Student: The target is small ubiquitin-related modifier 2: MEKRSSSPNSKVDQSSSTGTHINLRIQNGQDNRVLSYRIKQDIPLDRIMLDFCRRLGLQYDSIRFVYDGRRLKDFTTPLDLNMDDGAVIDAWTEQSGGGAALFR

The starting binder is a nanobody: EVQLVESGGGLVQPGGSLTLSCAASGFPFSENIMAWYRQAPGKKRELVAGILQEDLTVYMDSVKGRFTISRDNAKNSVYLQMNSLRAEDTAVYYCATDLIIGGVYQEVWGQGTLVTVSS

The two are predicted to dock like this:
Amino acid sequence: MEKRSSSPNSKVDQSSSTGTHINLRIQNGQDNRVLSYRIKQDIPLDRIMLDFCRRLGLQYDSIRFVYDGRRLKDFTTPLDLNMDDGAVIDAWTEQSGGGAALFR
Amino acid sequence: EVQLVESGGGLVQPGGSLTLSCAASGFPFSENIMAWYRQAPGKKRELVAGILQEDLTVYMDSVKGRFTISRDNAKNSVYLQMNSLRAEDTAVYYCATDLIIGGVYQEVWGQGTLVTVSS
């Protein structure tokens, strides 16, 4: 069960859509819970970010999702970010005190 | 009228397999996320697997590679194939979905089906 690392699918104009799914993980920095998702590269990550919050009982508006140093925005797809299979998204509770914060 | 009916639970030896089924009715099945949760005695309910659409699935880490969720929209059914069962998989398994009813998300659960893994 060994995979070749030099597949023709690594970067081509229009690879097969059956080869366009990726496996990725979202991890919660507060309690180390991790969910593993399989998603098409052209589907907005919003679906799994919302699902992650729902399953873990988190409020979506209070969570910052980060990939490769970028805070993920609405309607961003794995393809937009050139995510590779096995990518990890970090979910962090918004902190008061300077950065991105909820205010009252 | 919203109903989720689980079946397929039972007693199985470690290393064995079971397939759970959930028949759904009373809502637009193909438009909704379907999930399996489990609750072992004295433990909190935890997500096992979910299928948001045919090609979008989620698993807890401890079952990934052993369990497979699938759905059949023509039969309004969701399935959980459980392989390589371990004693720690013993739990009541629930089929669940989230619906918007009156503008509010509401969790809908089935009655549950017991899976016992025992040597």
């Amino acid at each position: 069960m060994e995979k070749r690392s030099s597949s023709p699918n690594s970067k081509v104009d229009q690879s097969s859509s059956t080869g366009t799914h990726i496996n990725l993980r979202i991890q919660n920095g507060q309690d180390n819970r991790v969910l593993s998702y399989r998603i098409k590269q052209d589907i907005p990550l919003d679906r799994i970010m919302l699902d992650f919050c729902r399953r873990l009982g988190l409020q979506y508006d209070s969570i910052r999702f980060v990939y490769d140093g970028r805070r993920l925005k609405d309607f961003t797809t794995p393809l937009d970010l050139n995510m590779d299979d096995g990518a990890v998204i970090d979910a962090w509770t918004e902190q008061s005190g300077g950065g991105a914060a909820l205010f009252r | 009228e919203v109903q989720l009916v689980e079946s397929g639970g039972g007693l199985v030896q470690p290393g064995g397999s079971l397939t759970l089924s959930c028949a759904a009715s009373g809502f637009p099945f193909s438009e909704n996320i379907m999930a399996w949760y489990r609750q072992a005695p004295g433990k909190k309910r935890e997500l096992v697997a979910g299928i948001l659409q045919e090609d979008l699935t989620v698993y807890m880490d401890s079952v990934k590679g052993r369990f497979t969720i699938s759905r059949d929209n023509a039969k309004n059914s969701v399935y959980l194939q459980m392989n390589s069962l371990r004693a720690e998989d013993t739990a009541v398994y629930y089929c669940a979905t989230d619906l918007i009813i009156g503008g509010v998300y509401q969790e809908v659960w089935g009655q549950g089906t017991l899976v016992t893994v025992s040597s």

Where do they meet?

Tutor: All structures and outcomes here are model predictions, so experiments might show something different. Numbering is sequential along each chain, with no antibody scheme.

The binder's CDR2 runs alongside a target strand, with Thr57 and Tyr59 making backbone hydrogen bonds to target Arg38 and Ser36. Between them, Val58 rests against target Leu35 and Tyr37. Nearby, a target helix presents Arg54, which forms a salt bridge with binder Asp98, and Arg55, which meets the binder's framework residues Tyr37 and Leu47.

Student: Would Leu52Lys strengthen the binder's grip on the target?

Tutor: No, the predicted grip is far weaker. Leu52 in CDR2 lies against Asp51 on the target helix. Lysine might seem a natural partner for that acid, but this candidate has no reliable docking arrangement. Perhaps the position suits a compact, nonpolar side chain better.

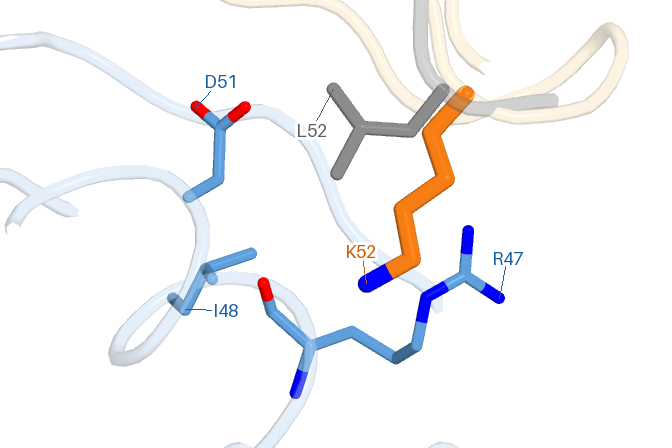
Leu52Lys is overlaid on the reference pose, with the old side chain gray, the new one orange, and target Arg47, Ile48 and Asp51 blue. These views use one predicted model apiece and draw its polar contacts as dashes; the discussion ignores those that don't recur across predictions.

Student: Is Glu107Leu worse at binding than the starting reference?

Tutor: No, it's predicted to be better, and it becomes the reference. Glu107 in CDR3 has no lasting target contact, while leucine grazes target Arg54 and Arg55. It may offer a little nonpolar surface to the arginines' hydrocarbon stems.

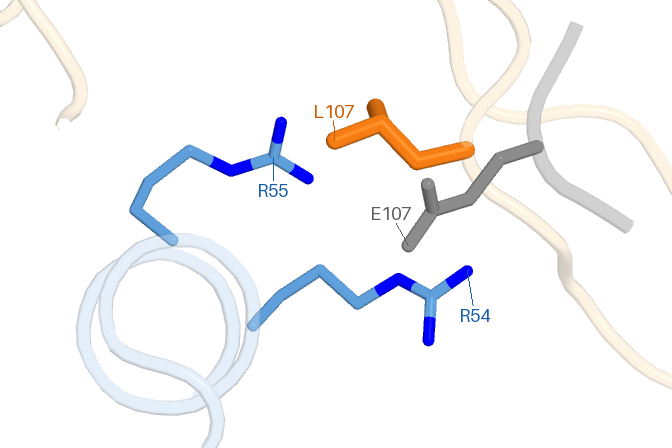
Glu107Leu is shown with target Arg54 and Arg55.

Student: Does Gln106Asp make the binder stick better?

Tutor: No, predicted binding stays roughly where it was, so Gln106 remains. Either residue at this CDR3 position only brushes target Arg54. Placing an acid near an arginine doesn't guarantee a salt bridge.

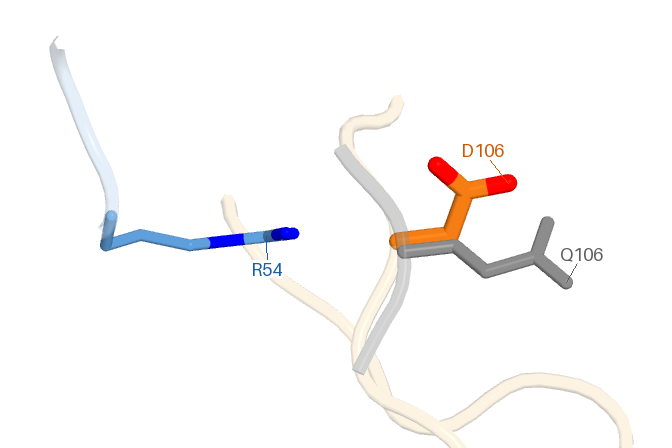
Gln106Asp is shown with target Arg54.

Student: Does Val58Leu strengthen or weaken the complex?

Tutor: It greatly weakens the modelled complex. Valine nestles against target Leu35 and Tyr37, whereas leucine leaves the binder without a dependable placement. Its longer side chain may crowd the paired strands.

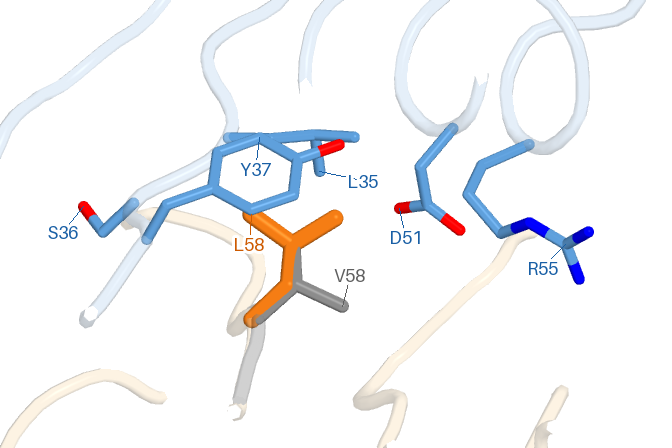
Val58Leu is overlaid on the reference pose beside target Leu35, Ser36, Tyr37, Asp51 and Arg55.

Student: Would Asp98Glu tighten the grip?

Tutor: No, it's expected to loosen it. In the reference, Asp98 in CDR3 forms salt bridges with target Arg54 and Arg55 and also lies snugly against Arg54. Glutamate keeps both bridges but loses that packing, suggesting that length matters as well as charge.

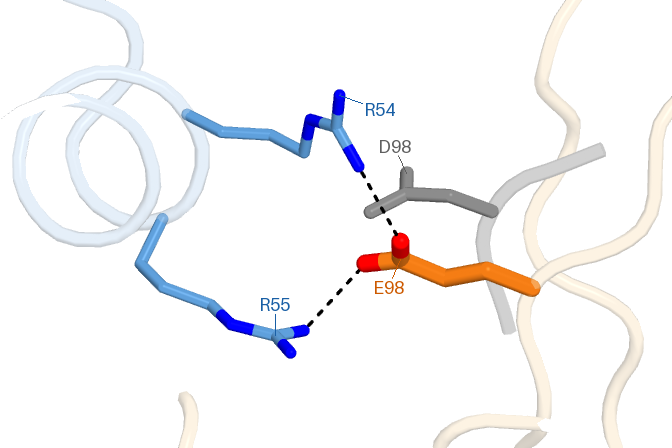
Asp98Glu is shown with target Arg54 and Arg55.

Student: Is Leu107Asn worse at binding than the reference?

Tutor: Yes, it's predicted to be worse, so Leu107 stays. Asparagine gives up leucine's light contact with target Arg54 and Arg55. Since glutamate also trails leucine, nonpolar character probably helps here.

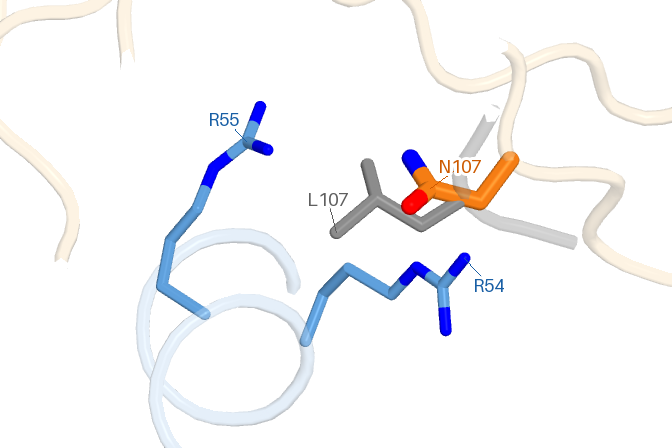
Leu107Asn is shown with target Arg54 and Arg55.

Student: Does Asp98Trp help the binder stick?

Tutor: No, it makes predicted binding far worse. Tryptophan removes the charge that pairs with target Arg54 and Arg55 and adds a bulky ring system. No trustworthy bound arrangement emerges.

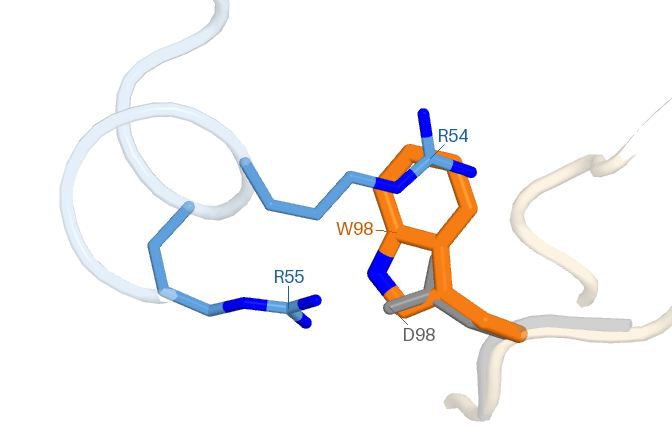
Asp98Trp is overlaid on the reference pose beside target Arg54 and Arg55.

Student: Does Asp98Tyr make the complex stronger or weaker?

Tutor: Far weaker in the prediction, again with no settled placement. Aromatic rings can stack against arginine, but that seems a poor substitute for a short acid bridging target Arg54 and Arg55.

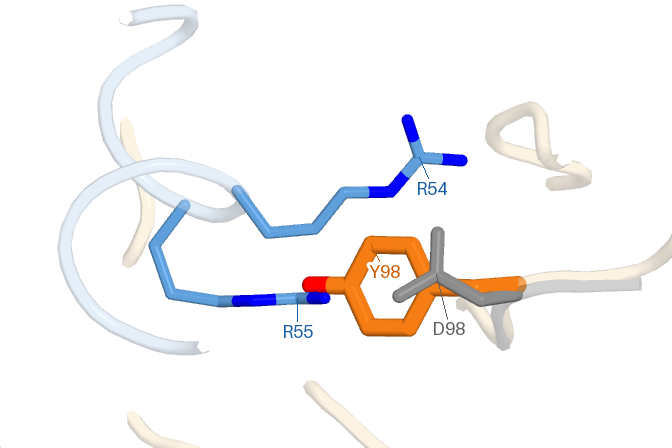
Asp98Tyr is overlaid on the reference pose beside target Arg54 and Arg55.

Student: Would Val58Trp strengthen the binder's hold?

Tutor: No, the computed hold is much weaker, and the binder's position becomes uncertain. The space valine occupies against target Leu35 and Tyr37 probably cannot take so large a side chain.

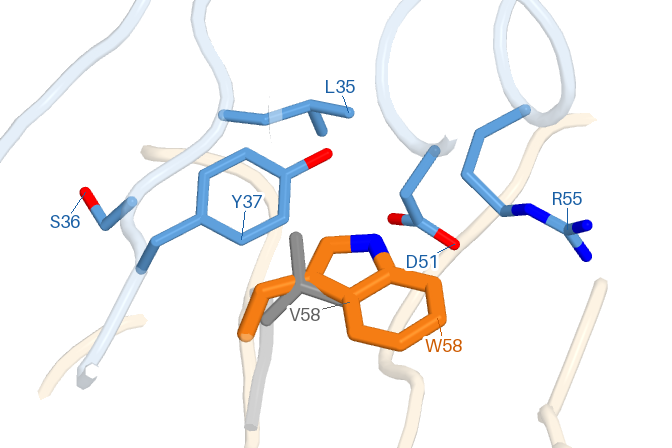
Val58Trp is overlaid on the reference pose beside target Leu35, Ser36, Tyr37, Asp51 and Arg55.

Student: Is the Tyr105Ile candidate a poorer binder than the reference?

Tutor: No, it's predicted to be better, and Ile105 joins Leu107 in the new reference. Both tyrosine and isoleucine at this CDR3 position only skim target Arg54, so the contacts don't explain the gain.

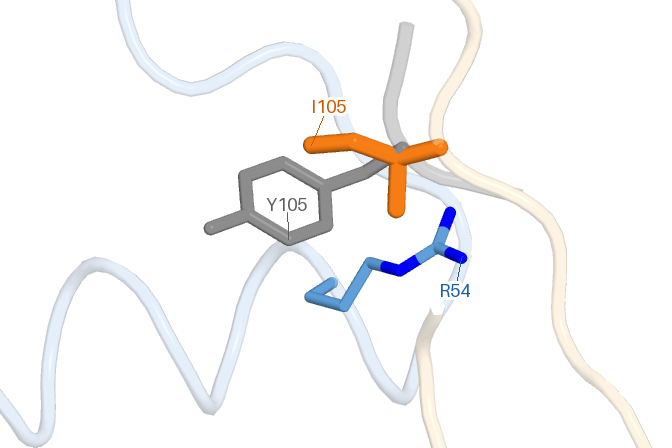
Tyr105Ile is shown with target Arg54.

Student: Does Asp55Ile make the binder stick better?

Tutor: Yes, it improves predicted binding and is carried into the reference. Asp55 in CDR2 sits against target His21 and Lys40. Isoleucine instead meets target Ile43, and its backbone hydrogen-bonds to that of Lys40. Binder Glu54 also gains a backbone hydrogen bond to target His21, while binder Leu52 loses its packing against target Asp51. The nonpolar contact may help the loop settle and extend the backbone pairing.

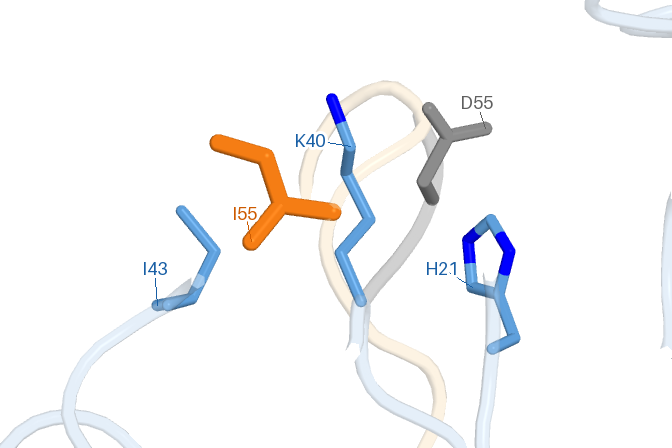
Asp55Ile is shown with target His21, Lys40 and Ile43.

Student: Does Leu56Ile strengthen or weaken the complex?

Tutor: It sharply weakens the modelled complex. Either side chain at this CDR2 position touches target Ile39, but the binder shifts. Its Glu54 loses the bond to target His21, and its Ile55 loses the contacts with target Lys40 and Ile43. Branching closer to the backbone may disturb these neighbours.

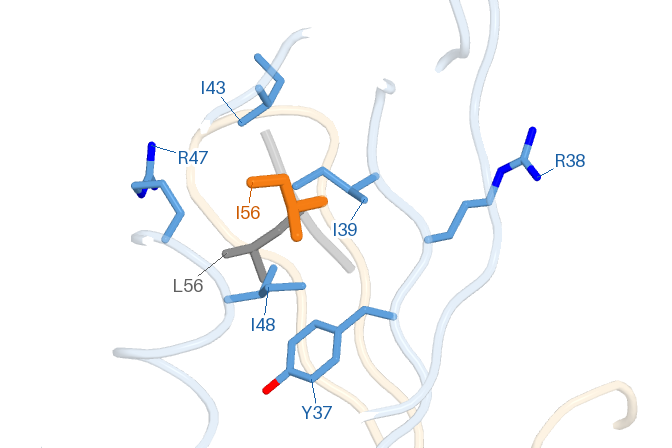
Leu56Ile is shown near target Tyr37, Arg38, Ile39 and Ile43, with the reference binder overlaid on the new pose.

Student: Would Val58Ile improve the grip?

Tutor: No, the predicted grip weakens. Isoleucine still lies against target Leu35 and Tyr37, and binder Asp98 even gains packing against target Arg54. The contacts don't account for the decline, though the extra carbon may strain a close fit.

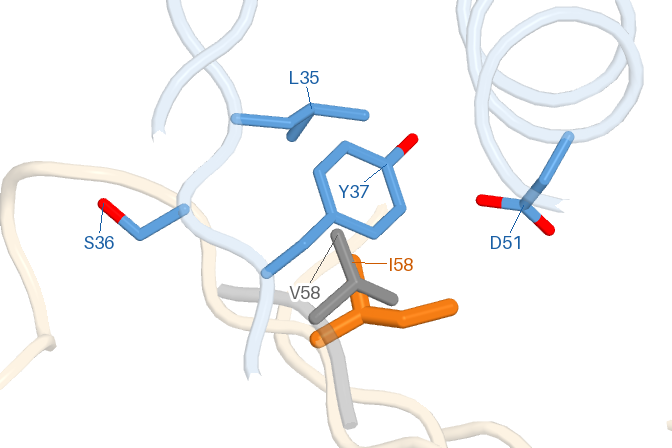
Val58Ile is shown with target Leu35, Ser36, Tyr37 and Asp51.

Student: With Ile55 and Ile105 now present, is Val58Leu worse than the reference?

Tutor: Yes, predicted binding is again far worse. Valine's fit against target Leu35 and Tyr37 gives way to an unreliable placement, so the gains elsewhere don't rescue leucine.

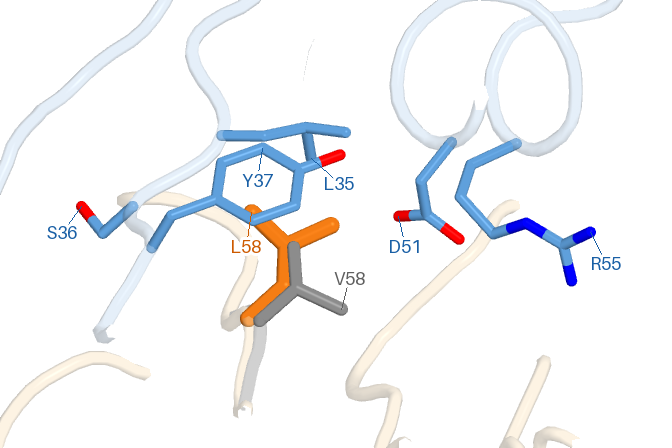
Val58Leu is overlaid on the current reference pose beside target Leu35, Ser36, Tyr37, Asp51 and Arg55.

Student: Does Val58Asn help the binder stick?

Tutor: No, computed binding is about the same, and Val58 stays. However, the binder docks differently, with asparagine against target Phe75 instead of Leu35 and Tyr37. The tie therefore doesn't show that the original site accepts a polar residue.

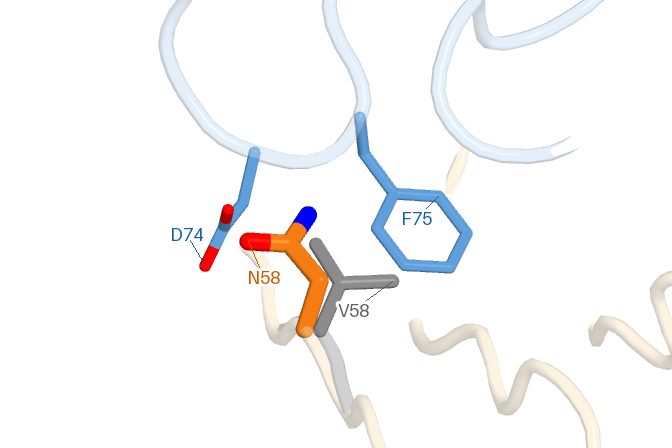
Val58Asn is shown near target Asp74 and Phe75, with the reference binder overlaid on the new pose.

Student: Does Gln106Asn strengthen or weaken the complex?

Tutor: It's predicted to do neither, so the reference keeps glutamine. The shorter amide makes the same glancing contact with target Arg54. Together with the aspartate result, this suggests the side chain contributes little.

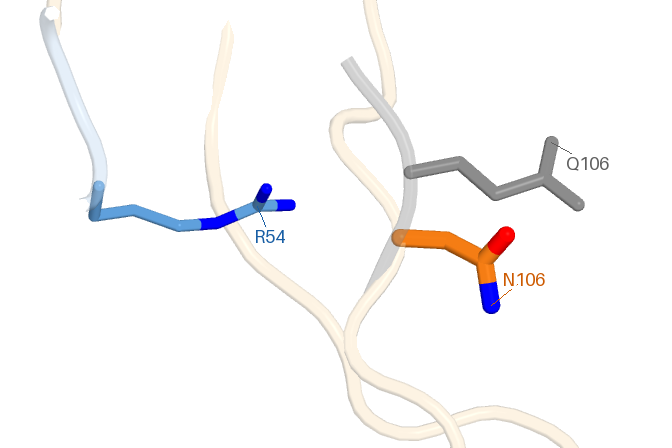
Gln106Asn is shown with target Arg54.

Student: Would Ala35Asp strengthen the grip?

Tutor: No, the expected grip is far weaker. Ala35 in CDR1 just reaches target Arg55. Aspartate forms salt bridges with target Arg54 and Arg55, but binder Asp98 loses its bridge to Arg55, and binder Ile105 loses the packing it now has against Arg54. The added acid may compete with a better existing arrangement.

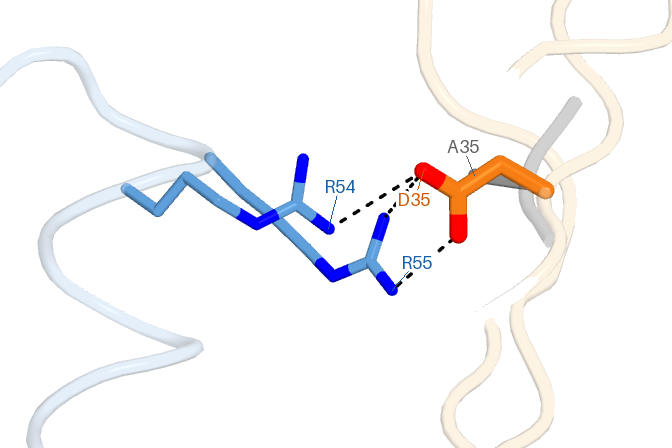
Ala35Asp is shown with target Arg54 and Arg55.

Student: Is Ala35Gly worse at binding than the reference?

Tutor: Yes, far worse in the prediction, so Ala35 stays. Glycine drops the faint contact with target Arg55, and binder Ile105 again loses its packing against target Arg54. Alanine's methyl group may support the local shape without disturbing the charge pairing.

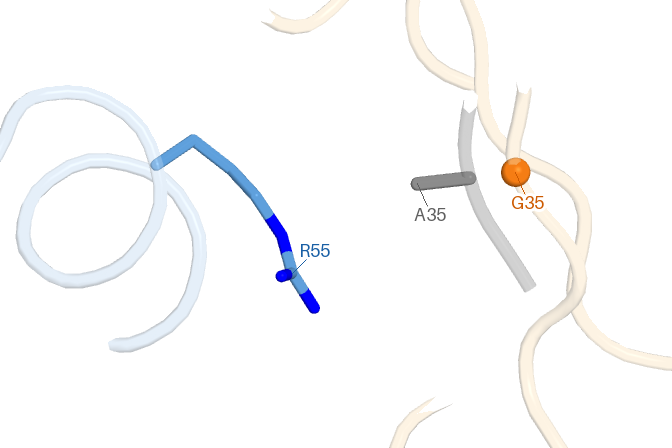
Ala35Gly is shown with target Arg55.

Student: Which candidate is best overall?

Tutor: The one combining Asp55Ile, Tyr105Ile and Glu107Leu. It's predicted to bind far better than the start, and its interface is modelled with confidence.

Its sequence is: EVQLVESGGGLVQPGGSLTLSCAASGFPFSENIMAWYRQAPGKKRELVAGILQEILTVYMDSVKGRFTISRDNAKNSVYLQMNSLRAEDTAVYYCATDLIIGGVIQLVWGQGTLVTVSS

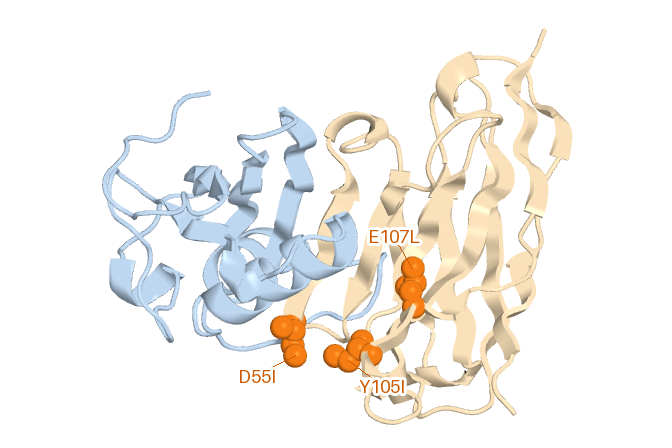
The whole final complex shows the target in pale blue and the binder in pale orange, with orange spheres marking the Asp55Ile, Tyr105Ile and Glu107Leu side chains.

Student: What does this target want from a binder?

Tutor: The predictions favor backbone pairing along the target strand, with binder Ile55, Thr57, Tyr59 and Asp61 bonding to target Lys40, Arg38, Ser36 and Val34, respectively. Alongside it they favor nonpolar side chains of particular shapes: binder Ile55 against target Ile43, Leu56 against target Ile39, and a small Val58 against target Leu35 and Tyr37.

At target Arg54 and Arg55, they favor one short acid, binder Asp98, accompanied by aliphatic Ile105 and Leu107 and a small Ala35. Binder Tyr37 and Leu47 also contact this helix, though no candidate varies them, while position 106 tolerates both polar replacements tried.

The binder changes to avoid are enlarging Val58, moving the branch of Leu56, making Asp98 longer or aromatic, and placing lysine at 52, a polar residue at 107, or aspartate or glycine at 35. In these predictions, even an added salt bridge can accompany a large loss, so judge each new contact together with those it displaces.